The target is a GNAT family acetyltransferase.

Target sequence: MRYRLYNADDYDSCCDLLRDSNMKYSFSEKSDAKLFEDIVKSESFCEDCTFVLEDGDAICGLVMFTRGRVRKFEGLLLSIFYIDDEHLSDDNVDLLVGSAVDDVMSRGVKFICVMGEPDVFTRFGFTRARDYGILCPFYVEDDYFMARCEDGFKTRGELSYAREFFE

Starting minibinder sequence: GEEEIERRAKILKAYMHRFVRLFYSPYGGLSKEVTVRFLEHAAEELKELARRARDPELIREILEIVEEVEESIEELRAA

Here is the predicted structure of the unmutated complex.
Amino acid sequence: MRYRLYNADDYDSCCDLLRDSNMKYSFSEKSDAKLFEDIVKSESFCEDCTFVLEDGDAICGLVMFTRGRVRKFEGLLLSIFYIDDEHLSDDNVDLLVGSAVDDVMSRGVKFICVMGEPDVFTRFGFTRARDYGILCPFYVEDDYFMARCEDGFKTRGELSYAREFFE
Amino acid sequence: GEEEIERRAKILKAYMHRFVRLFYSPYGGLSKEVTVRFLEHAAEELKELARRARDPELIREILEIVEEVEESIEELRAA
């Protein structure tokens, strides 16, 4: 298993990875594949904040961060996280998500927000976003909207997506 | 304004897709009950956005998203 930065040559493989997931559930228009395609075309796309997991030549996982803002502070949103069923394991989640979160935080990013199951993300240093004063712009229960922040970071405001986030 | 309504609707659509995706994920996924609850609130907010919007094209787009959310809720309850 190999963790690395996404590059433009990976686009088709990442789309195929995410589309194969959707074929199981009959939700092609509701898929992470469509979200990925829209983000990559947008000004919110951050190529150096997008990472893949490889098994040999095959891309088997993807984590994508996009730009977000609270008041004057810019940070990131963990917008896509996927590992295919064959490779899904705690070790591979740690390798992909753990490494990606540590990498972007090491660059001085103020905060990363994520939505999802608390048990998955708490081991990567995520806690309730509300405890940092970061509020979700739509309804979610507090435990499901989380952030990891640089030491001492606090604010008070709603997470604002850049207008190009889903252009 | 109209631009802000459109932006919120797009954000809600993207997060609706993530909620559905998380329900089907065996790792870090949401339970059916939690997923449906979040989708129901998203549908309510989208309907409110449609009531506030004035541009007929934007209203139509938002109501199409509502339809998609409601279909997703039906599918999840059947799953």

All structures and binding outcomes described here are computed, and none has been measured in an assay.

## Mutant 1: Ala14Gly

Ala14, in the binder's first helix, rests against target Phe166. The predicted consequence of Ala14Gly is preserved binding. Glycine only grazes target Phe165, which suggests that the alanine methyl group contributes little. The starting design remains the parent, the best design so far, on which the next swaps are made.

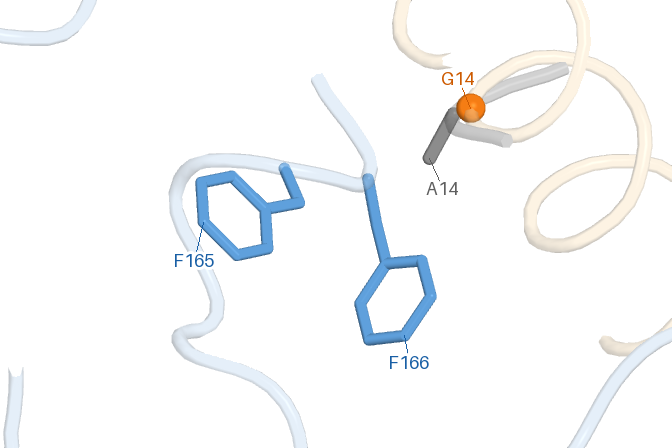
Ala14Gly near target Phe165 and Phe166, with the old binder laid onto the new pose (old side chain gray, new orange, target residues blue). In every panel, a dashed line is a polar contact in that particular model; the text counts only contacts that most of the models share.

## Mutant 2: Ala14Thr and Tyr24Ser

In helix 1, Ala14 contacts target Phe166 and Tyr24 contacts target Tyr25. In silico, this mutant's affinity is on par with the parent's. Thr14 touches target Phe165 and Phe166 and hydrogen-bonds to the backbone of the former, while Ser24 meets target Met23. Gains and losses may cancel, and neither swap is kept.

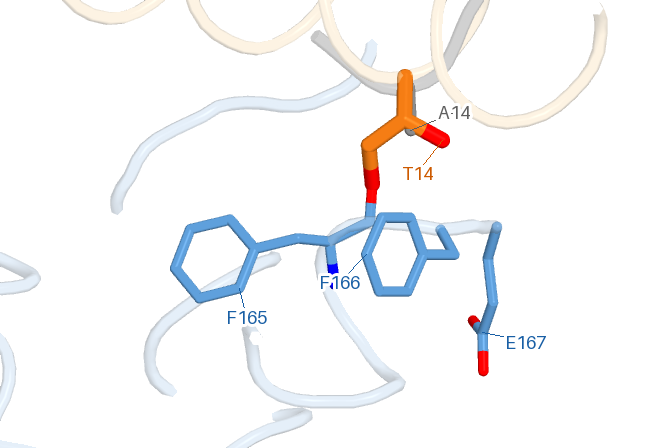
Ala14Thr near target Phe165, Phe166 and Glu167, with the old binder overlaid on the new pose.

## Mutant 3: His17Gln and Arg21Trp

Binder His17 lies against target Lys30, while binder Arg21 hydrogen-bonds to target Ser21 and forms a salt bridge with target Asp32. These helix 1 swaps leave predicted potency about the same. Gln17 contacts target Phe27 and Ser28, and Trp21 contacts target Met23 and Ser31. The indole's packing may offset the lost polar bonds. The parent stands.

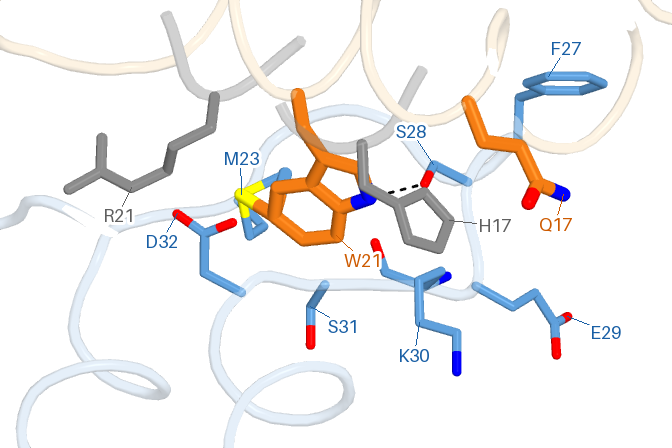
Arg21Trp and His17Gln with target Met23, Phe27, Lys30 and Asp32.

## Mutant 4: Ala14Gly and Tyr15Phe

Binder Ala14 touches target Phe166. Its neighbor Tyr15 sits among target Met115, Phe138 and Tyr161, hydrogen-bonding to the last. The predicted change in binding is an increase, and this mutant becomes the parent.

Phe15 contacts target Pro137, Phe138, Tyr161 and Phe166, and binder Gly29 gains a backbone hydrogen bond with target Glu117. Because Ala14Gly alone is neutral, Tyr15Phe is the likely contributor. This largely nonpolar patch may suit a ring without the hydroxyl, which is costly to strip of water.

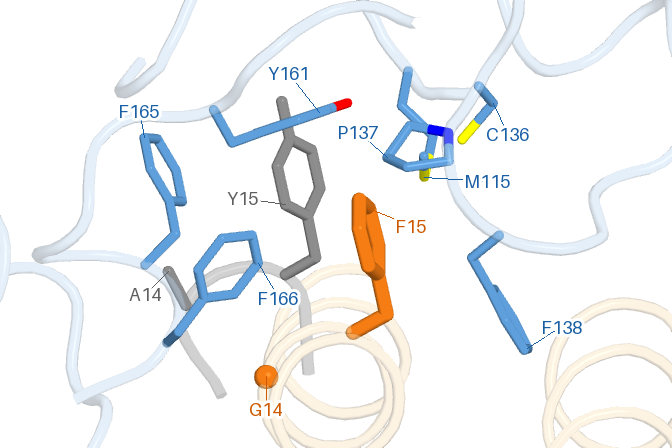
Tyr15Phe and Ala14Gly with target Pro137, Phe138, Tyr161 and Phe166.

## Mutant 5: Ile11Trp and Leu12Trp

In helix 1, Ile11 leans on target Phe166 and Leu12 brushes target Phe138. The pair is a predicted loser by a wide margin and is discarded. The binder cannot be placed reliably, so its new contacts are unknown. Two adjacent indoles may be too bulky for this aromatic patch.

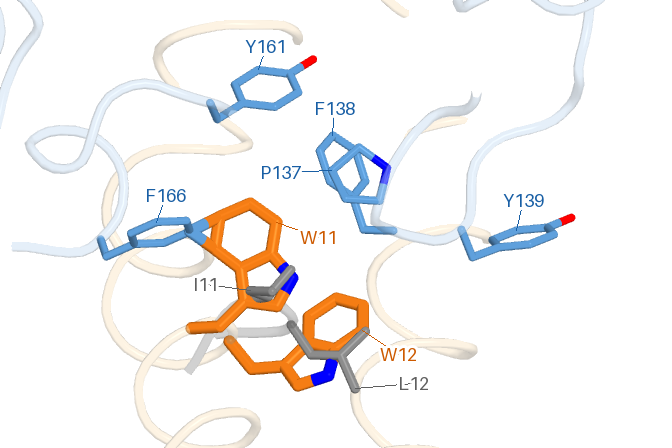
Ile11Trp and Leu12Trp with target Pro137, Phe138 and Phe166.

## Mutant 6: Phe19Ser and Pro26Val

Phe19 in helix 1 contacts target Met115, Phe138 and Val140, and Pro26 in the following loop just reaches target Leu88. The modelled consequence is preserved binding, so the parent is unchanged. Ser19 keeps only faint contacts, whereas Val26 settles against target Tyr82 and Leu88. Either the ring is dispensable or the valine compensates for it.

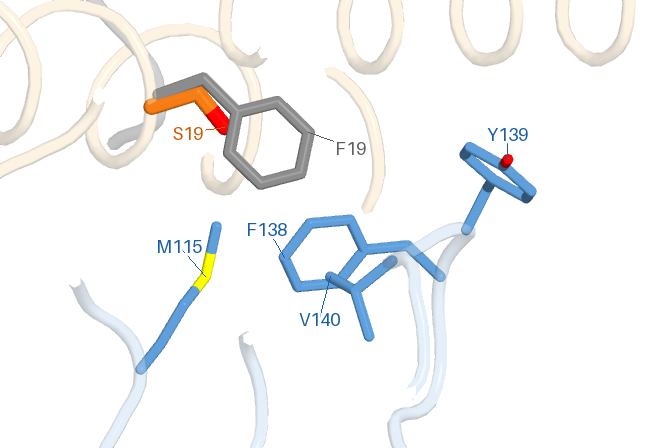
Phe19Ser with target Met115, Phe138 and Val140.

## Mutant 7: His17Gln

Binder His17 lies against target Glu29 and Lys30. In silico, the His17Gln mutant's affinity roughly matches the parent's, and the swap is not kept. Gln17 still touches target Lys30. Binder Arg21 and Gly29 lose hydrogen bonds to the target backbone, which suggests that neither bond is essential here.

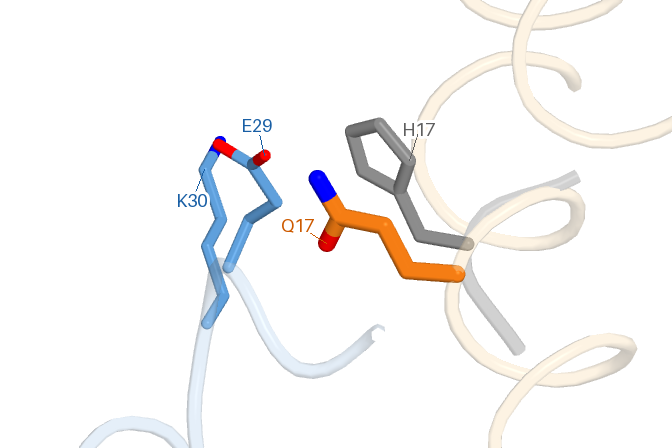
His17Gln with target Glu29 and Lys30.

## Mutant 8: Ser31Pro

Ser31, in the binder loop leading into helix 2, has no lasting contact with the target. Ser31Pro renders the binder more potent in the prediction and is carried forward. Pro31 rests against target Tyr144. In helix 2, Arg37 gains packing against target Glu141, and Phe38 trades target Tyr139 for Phe138. Proline's ring pairs well with aromatic side chains, and its rigidity may also steady the loop.

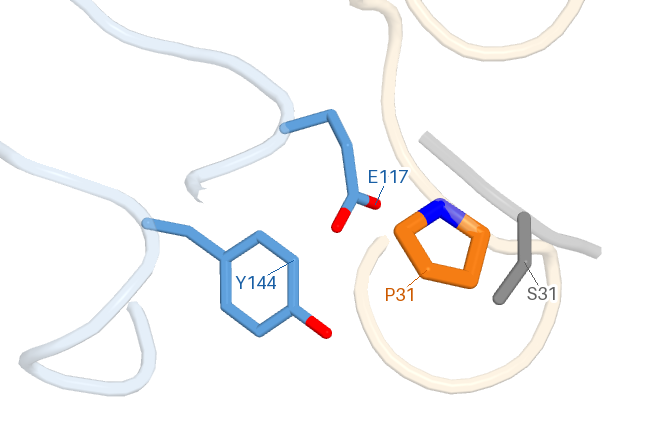
Ser31Pro with target Glu117 and Tyr144.

## Mutant 9: Arg8Trp and Phe38Tyr

Arg8 in helix 1 hydrogen-bonds to the backbone of target Pro137, and Phe38 in helix 2 contacts target Phe138. The computed change in binding is a decrease, and the parent stands. Trp8 only skims target Pro137, while Tyr38 keeps the phenylalanine's contact. Losing the arginine or burying a new hydroxyl could each be responsible.

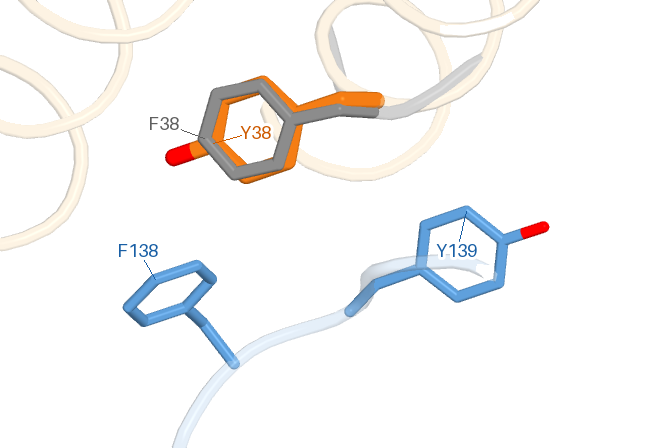
Phe38Tyr with target Phe138 and Tyr139.

## Mutant 10: Arg8Met and Gly29Glu

Binder Arg8 bonds to the backbone of target Pro137, and Gly29 in the binder loop shares a backbone hydrogen bond with target Glu117. This pair counts as a heavy predicted loss and is dropped. Both bonds vanish and the binder shifts, leaving Met8 without a stable partner and Glu29 grazing target Lys24. Glutamate may distort the glycine-rich loop or be repelled by target Glu117, although its effect cannot be separated from that of Arg8Met.

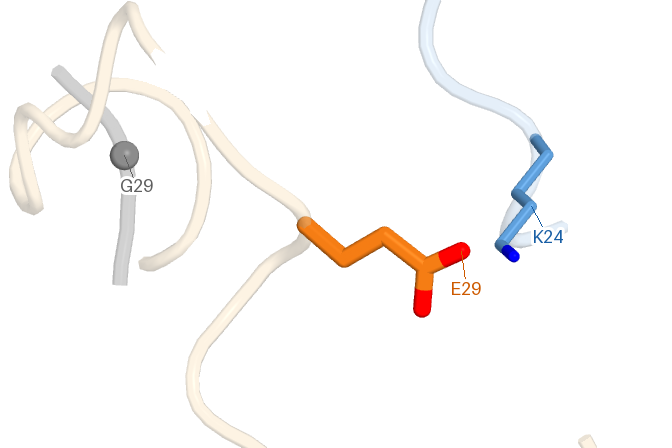
Gly29Glu near target Lys24, with the old binder overlaid on the new pose.

## Mutant 11: Ile11Met and Arg18Tyr

In helix 1, Ile11 touches target Phe166, and Arg18 touches target Leu35 and Phe165. The predicted consequence is strengthened binding, and both swaps enter the parent.

Met11 spans target Phe138 and Phe166, Tyr18 lies against target Phe165, and binder Arg8 and Leu12 close in on target Phe138. Flexible methionine may fit between the rings better than branched isoleucine, and tyrosine removes a positive charge from nonpolar surroundings. Neither swap can be credited alone.

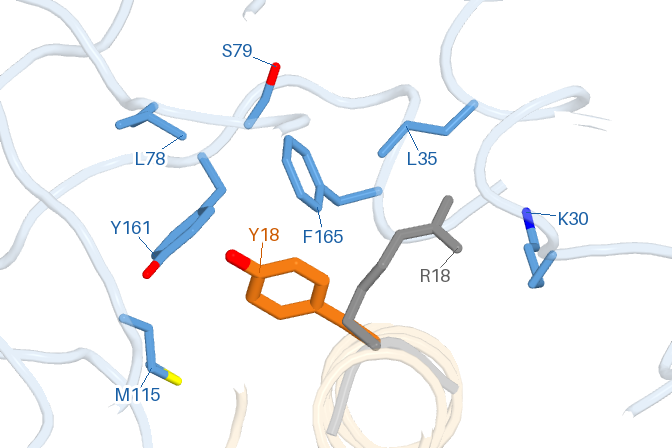
Arg18Tyr with target Lys30, Leu35, Tyr161 and Phe165.

## Mutant 12: Pro26Val and Tyr27Asn

In the binder loop, Pro26 contacts target Tyr82. Its neighbor Tyr27 nestles among target Phe81, Leu88, Val93 and Val120 and hydrogen-bonds to target Asp90. In silico, affinity declines relative to the parent, which is retained.

Val26 brushes target Asp85 and Leu88. Asn27 contacts target Phe81 and Tyr82 and bonds to the backbone of target Ile83, but leaves the rest of the pocket. Since Pro26Val is tolerated in mutant 6, the missing tyrosine ring is the likelier cause.

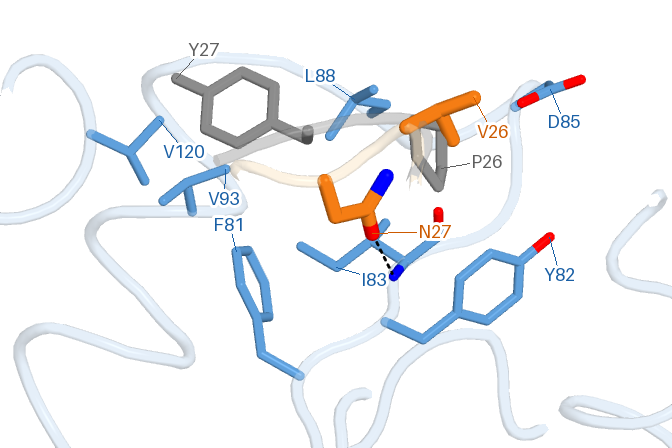
Tyr27Asn and Pro26Val with target Phe81, Tyr82, Leu88, Val93 and Val120.

## Mutant 13: Leu12Tyr

Binder Leu12 presses against target Phe138. Leu12Tyr renders the modelled binder less potent and is not kept. Tyr12 finds no stable contact, binder Arg8 and Met11 both release target Phe138, and the arginine loses its bond to target Pro137. A large ring probably fits poorly where leucine sits, consistent with mutant 5.

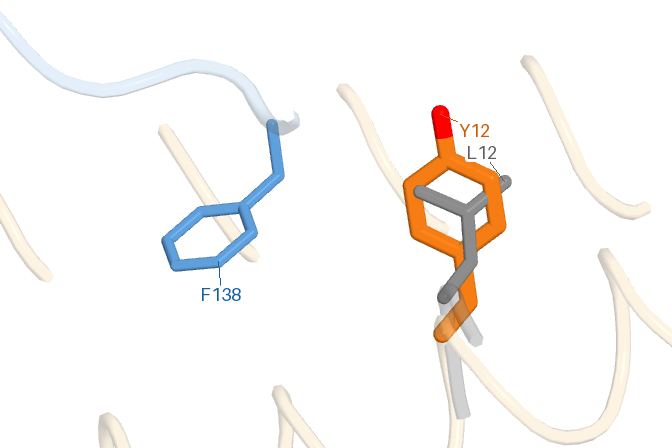
Leu12Tyr with target Phe138.

## Mutant 14: Lys10Arg and Phe15His

In helix 1, Lys10 grazes target Phe166, and Phe15 contacts target Phe138, Tyr161 and Phe166. The predicted change in binding is negligible, and the parent stays. Arg10 has no regular partner, while His15 still meets target Phe138 and Phe166, so a compact ring may suffice.

Binder Arg8 and Met11 lose the same contacts as in mutant 13, so those losses alone do not determine the outcome. Binder Tyr18 may compensate by touching target Phe138 and hydrogen-bonding to target Tyr161.

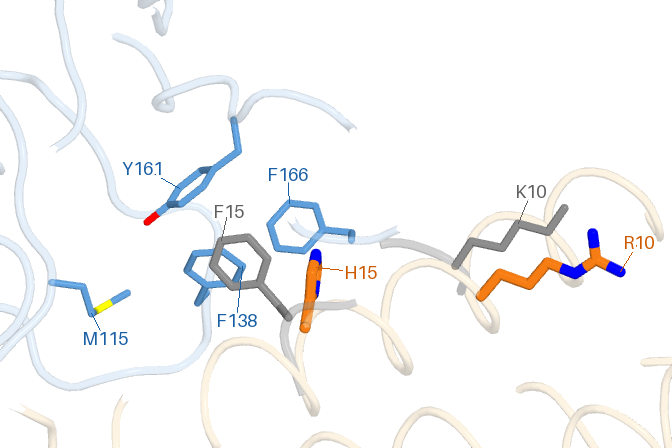
Phe15His and Lys10Arg with target Phe138, Tyr161 and Phe166.

## Mutant 15: Arg8Leu and Tyr18Lys

Binder Arg8 engages target Pro137 and Phe138, and binder Tyr18 rests on target Phe165. The pair rates as a large loss for predicted binding and is discarded. Leu8 loses hold of the target, and binder Met11 releases target Phe138. Lys18 still touches target Phe165 and bonds to the backbone of target Ser79. The cost may come from losing the arginine's reach, restoring a positive charge at position 18, or both.

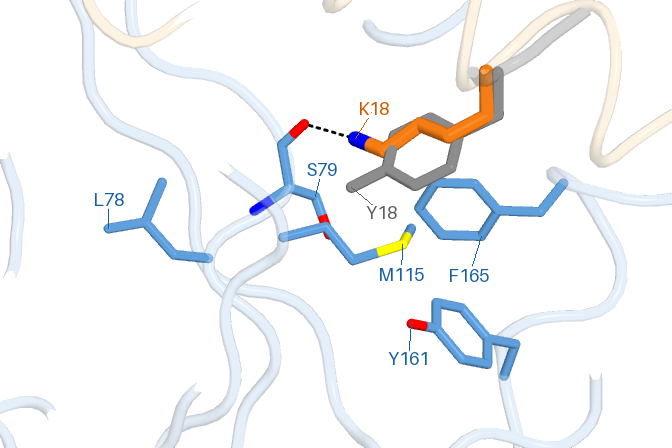
Tyr18Lys with target Ser79, Tyr161 and Phe165.

## Mutant 16: Phe15Ile and Gly28Asn

Binder Phe15 sits among target Phe138, Tyr161 and Phe166, and Gly28 in the binder loop pairs its backbone with that of target Glu117. The computed consequence is weakened binding, so neither swap is kept.

Ile15 no longer reaches target Tyr161, and binder Arg8, Met11 and Leu12 lose their packing against target Phe138. Asn28 exchanges the backbone bond for contacts with target Phe81, Val120 and Phe121. A polar amide in these nonpolar surroundings and the missing ring at position 15 are both plausible causes.

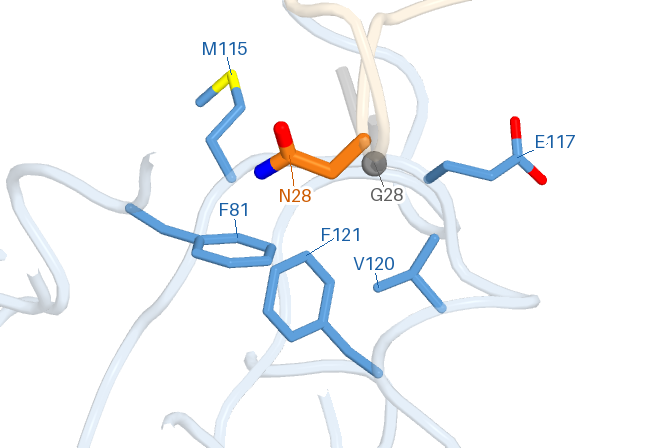
Gly28Asn with target Phe81, Glu117, Val120 and Phe121.

## Mutant 17: Tyr18Glu and Phe19Leu

In helix 1, Tyr18 contacts target Phe165, and Phe19 contacts target Met115 and Val140. In silico, affinity improves over the parent, and both swaps are kept.

Glu18 still touches target Phe165, and Leu19 only skims target Met115, so their own contacts do not explain the gain. Smaller side chains may let the binder settle differently. Its Phe15 trades target Tyr161 for Met115, its His17 hydrogen-bonds to target Ser28, and its Phe38 regains target Tyr139.

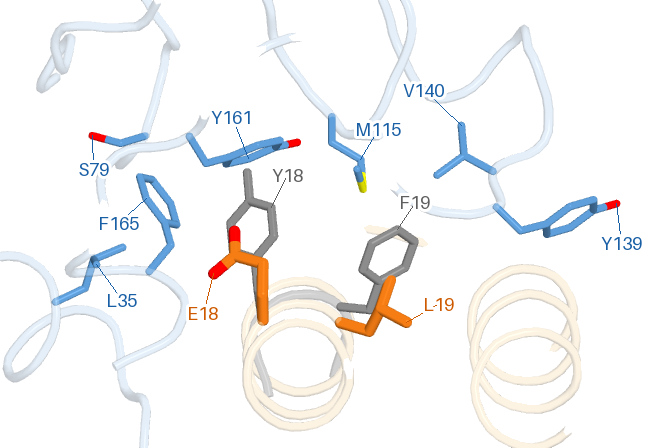
Tyr18Glu and Phe19Leu with target Met115, Val140 and Phe165.

## Final design and predicted preferences

Mutant 17 ranks highest, with far better predicted binding than the starting design. It carries Ile11Met, Ala14Gly, Tyr15Phe, Arg18Glu, Phe19Leu and Ser31Pro.

Final sequence: GEEEIERRAKMLKGFMHELVRLFYSPYGGLPKEVTVRFLEHAAEELKELARRARDPELIREILEIVEEVEESIEELRAA

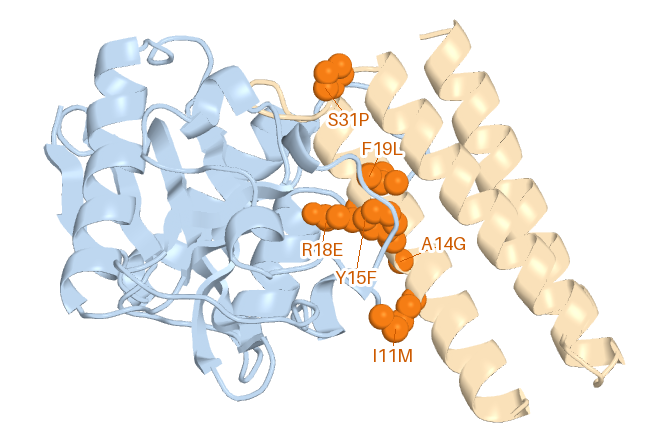
The final complex, with the target pale blue, the binder pale orange and side chains that differ from the start as orange spheres.

In helix 1, the predictions favor moderately sized nonpolar side chains around target Phe138 and Phe166: methionine at 11, leucine at 12 and a compact ring at 15, either phenylalanine or histidine. They also favor keeping binder Arg8 beside target Pro137 and avoiding a positive charge at binder position 18, although the evidence at 8, 11 and 18 comes only from paired swaps. Binder positions 14, 17 and 19 appear more permissive.

In the binder loop, the favored arrangement has Tyr27 filling the pocket of target Phe81, Leu88, Val93 and Val120, with Gly28 and Gly29 bonding to the backbone of target Glu117 and Pro31 resting on target Tyr144. Helix 2 completes the modelled interface, with Val34 and Phe38 against target Tyr144, Phe38 and His41 against target Tyr139, and Arg37 in a salt bridge with target Glu141. No single swap tests these helix 2 contacts.

The predictions disfavor a bulky aromatic residue at binder position 12, especially tryptophans at both 11 and 12. With less certainty, they also disfavor a small polar residue at 27 and the replacement of either loop glycine with a larger, polar residue.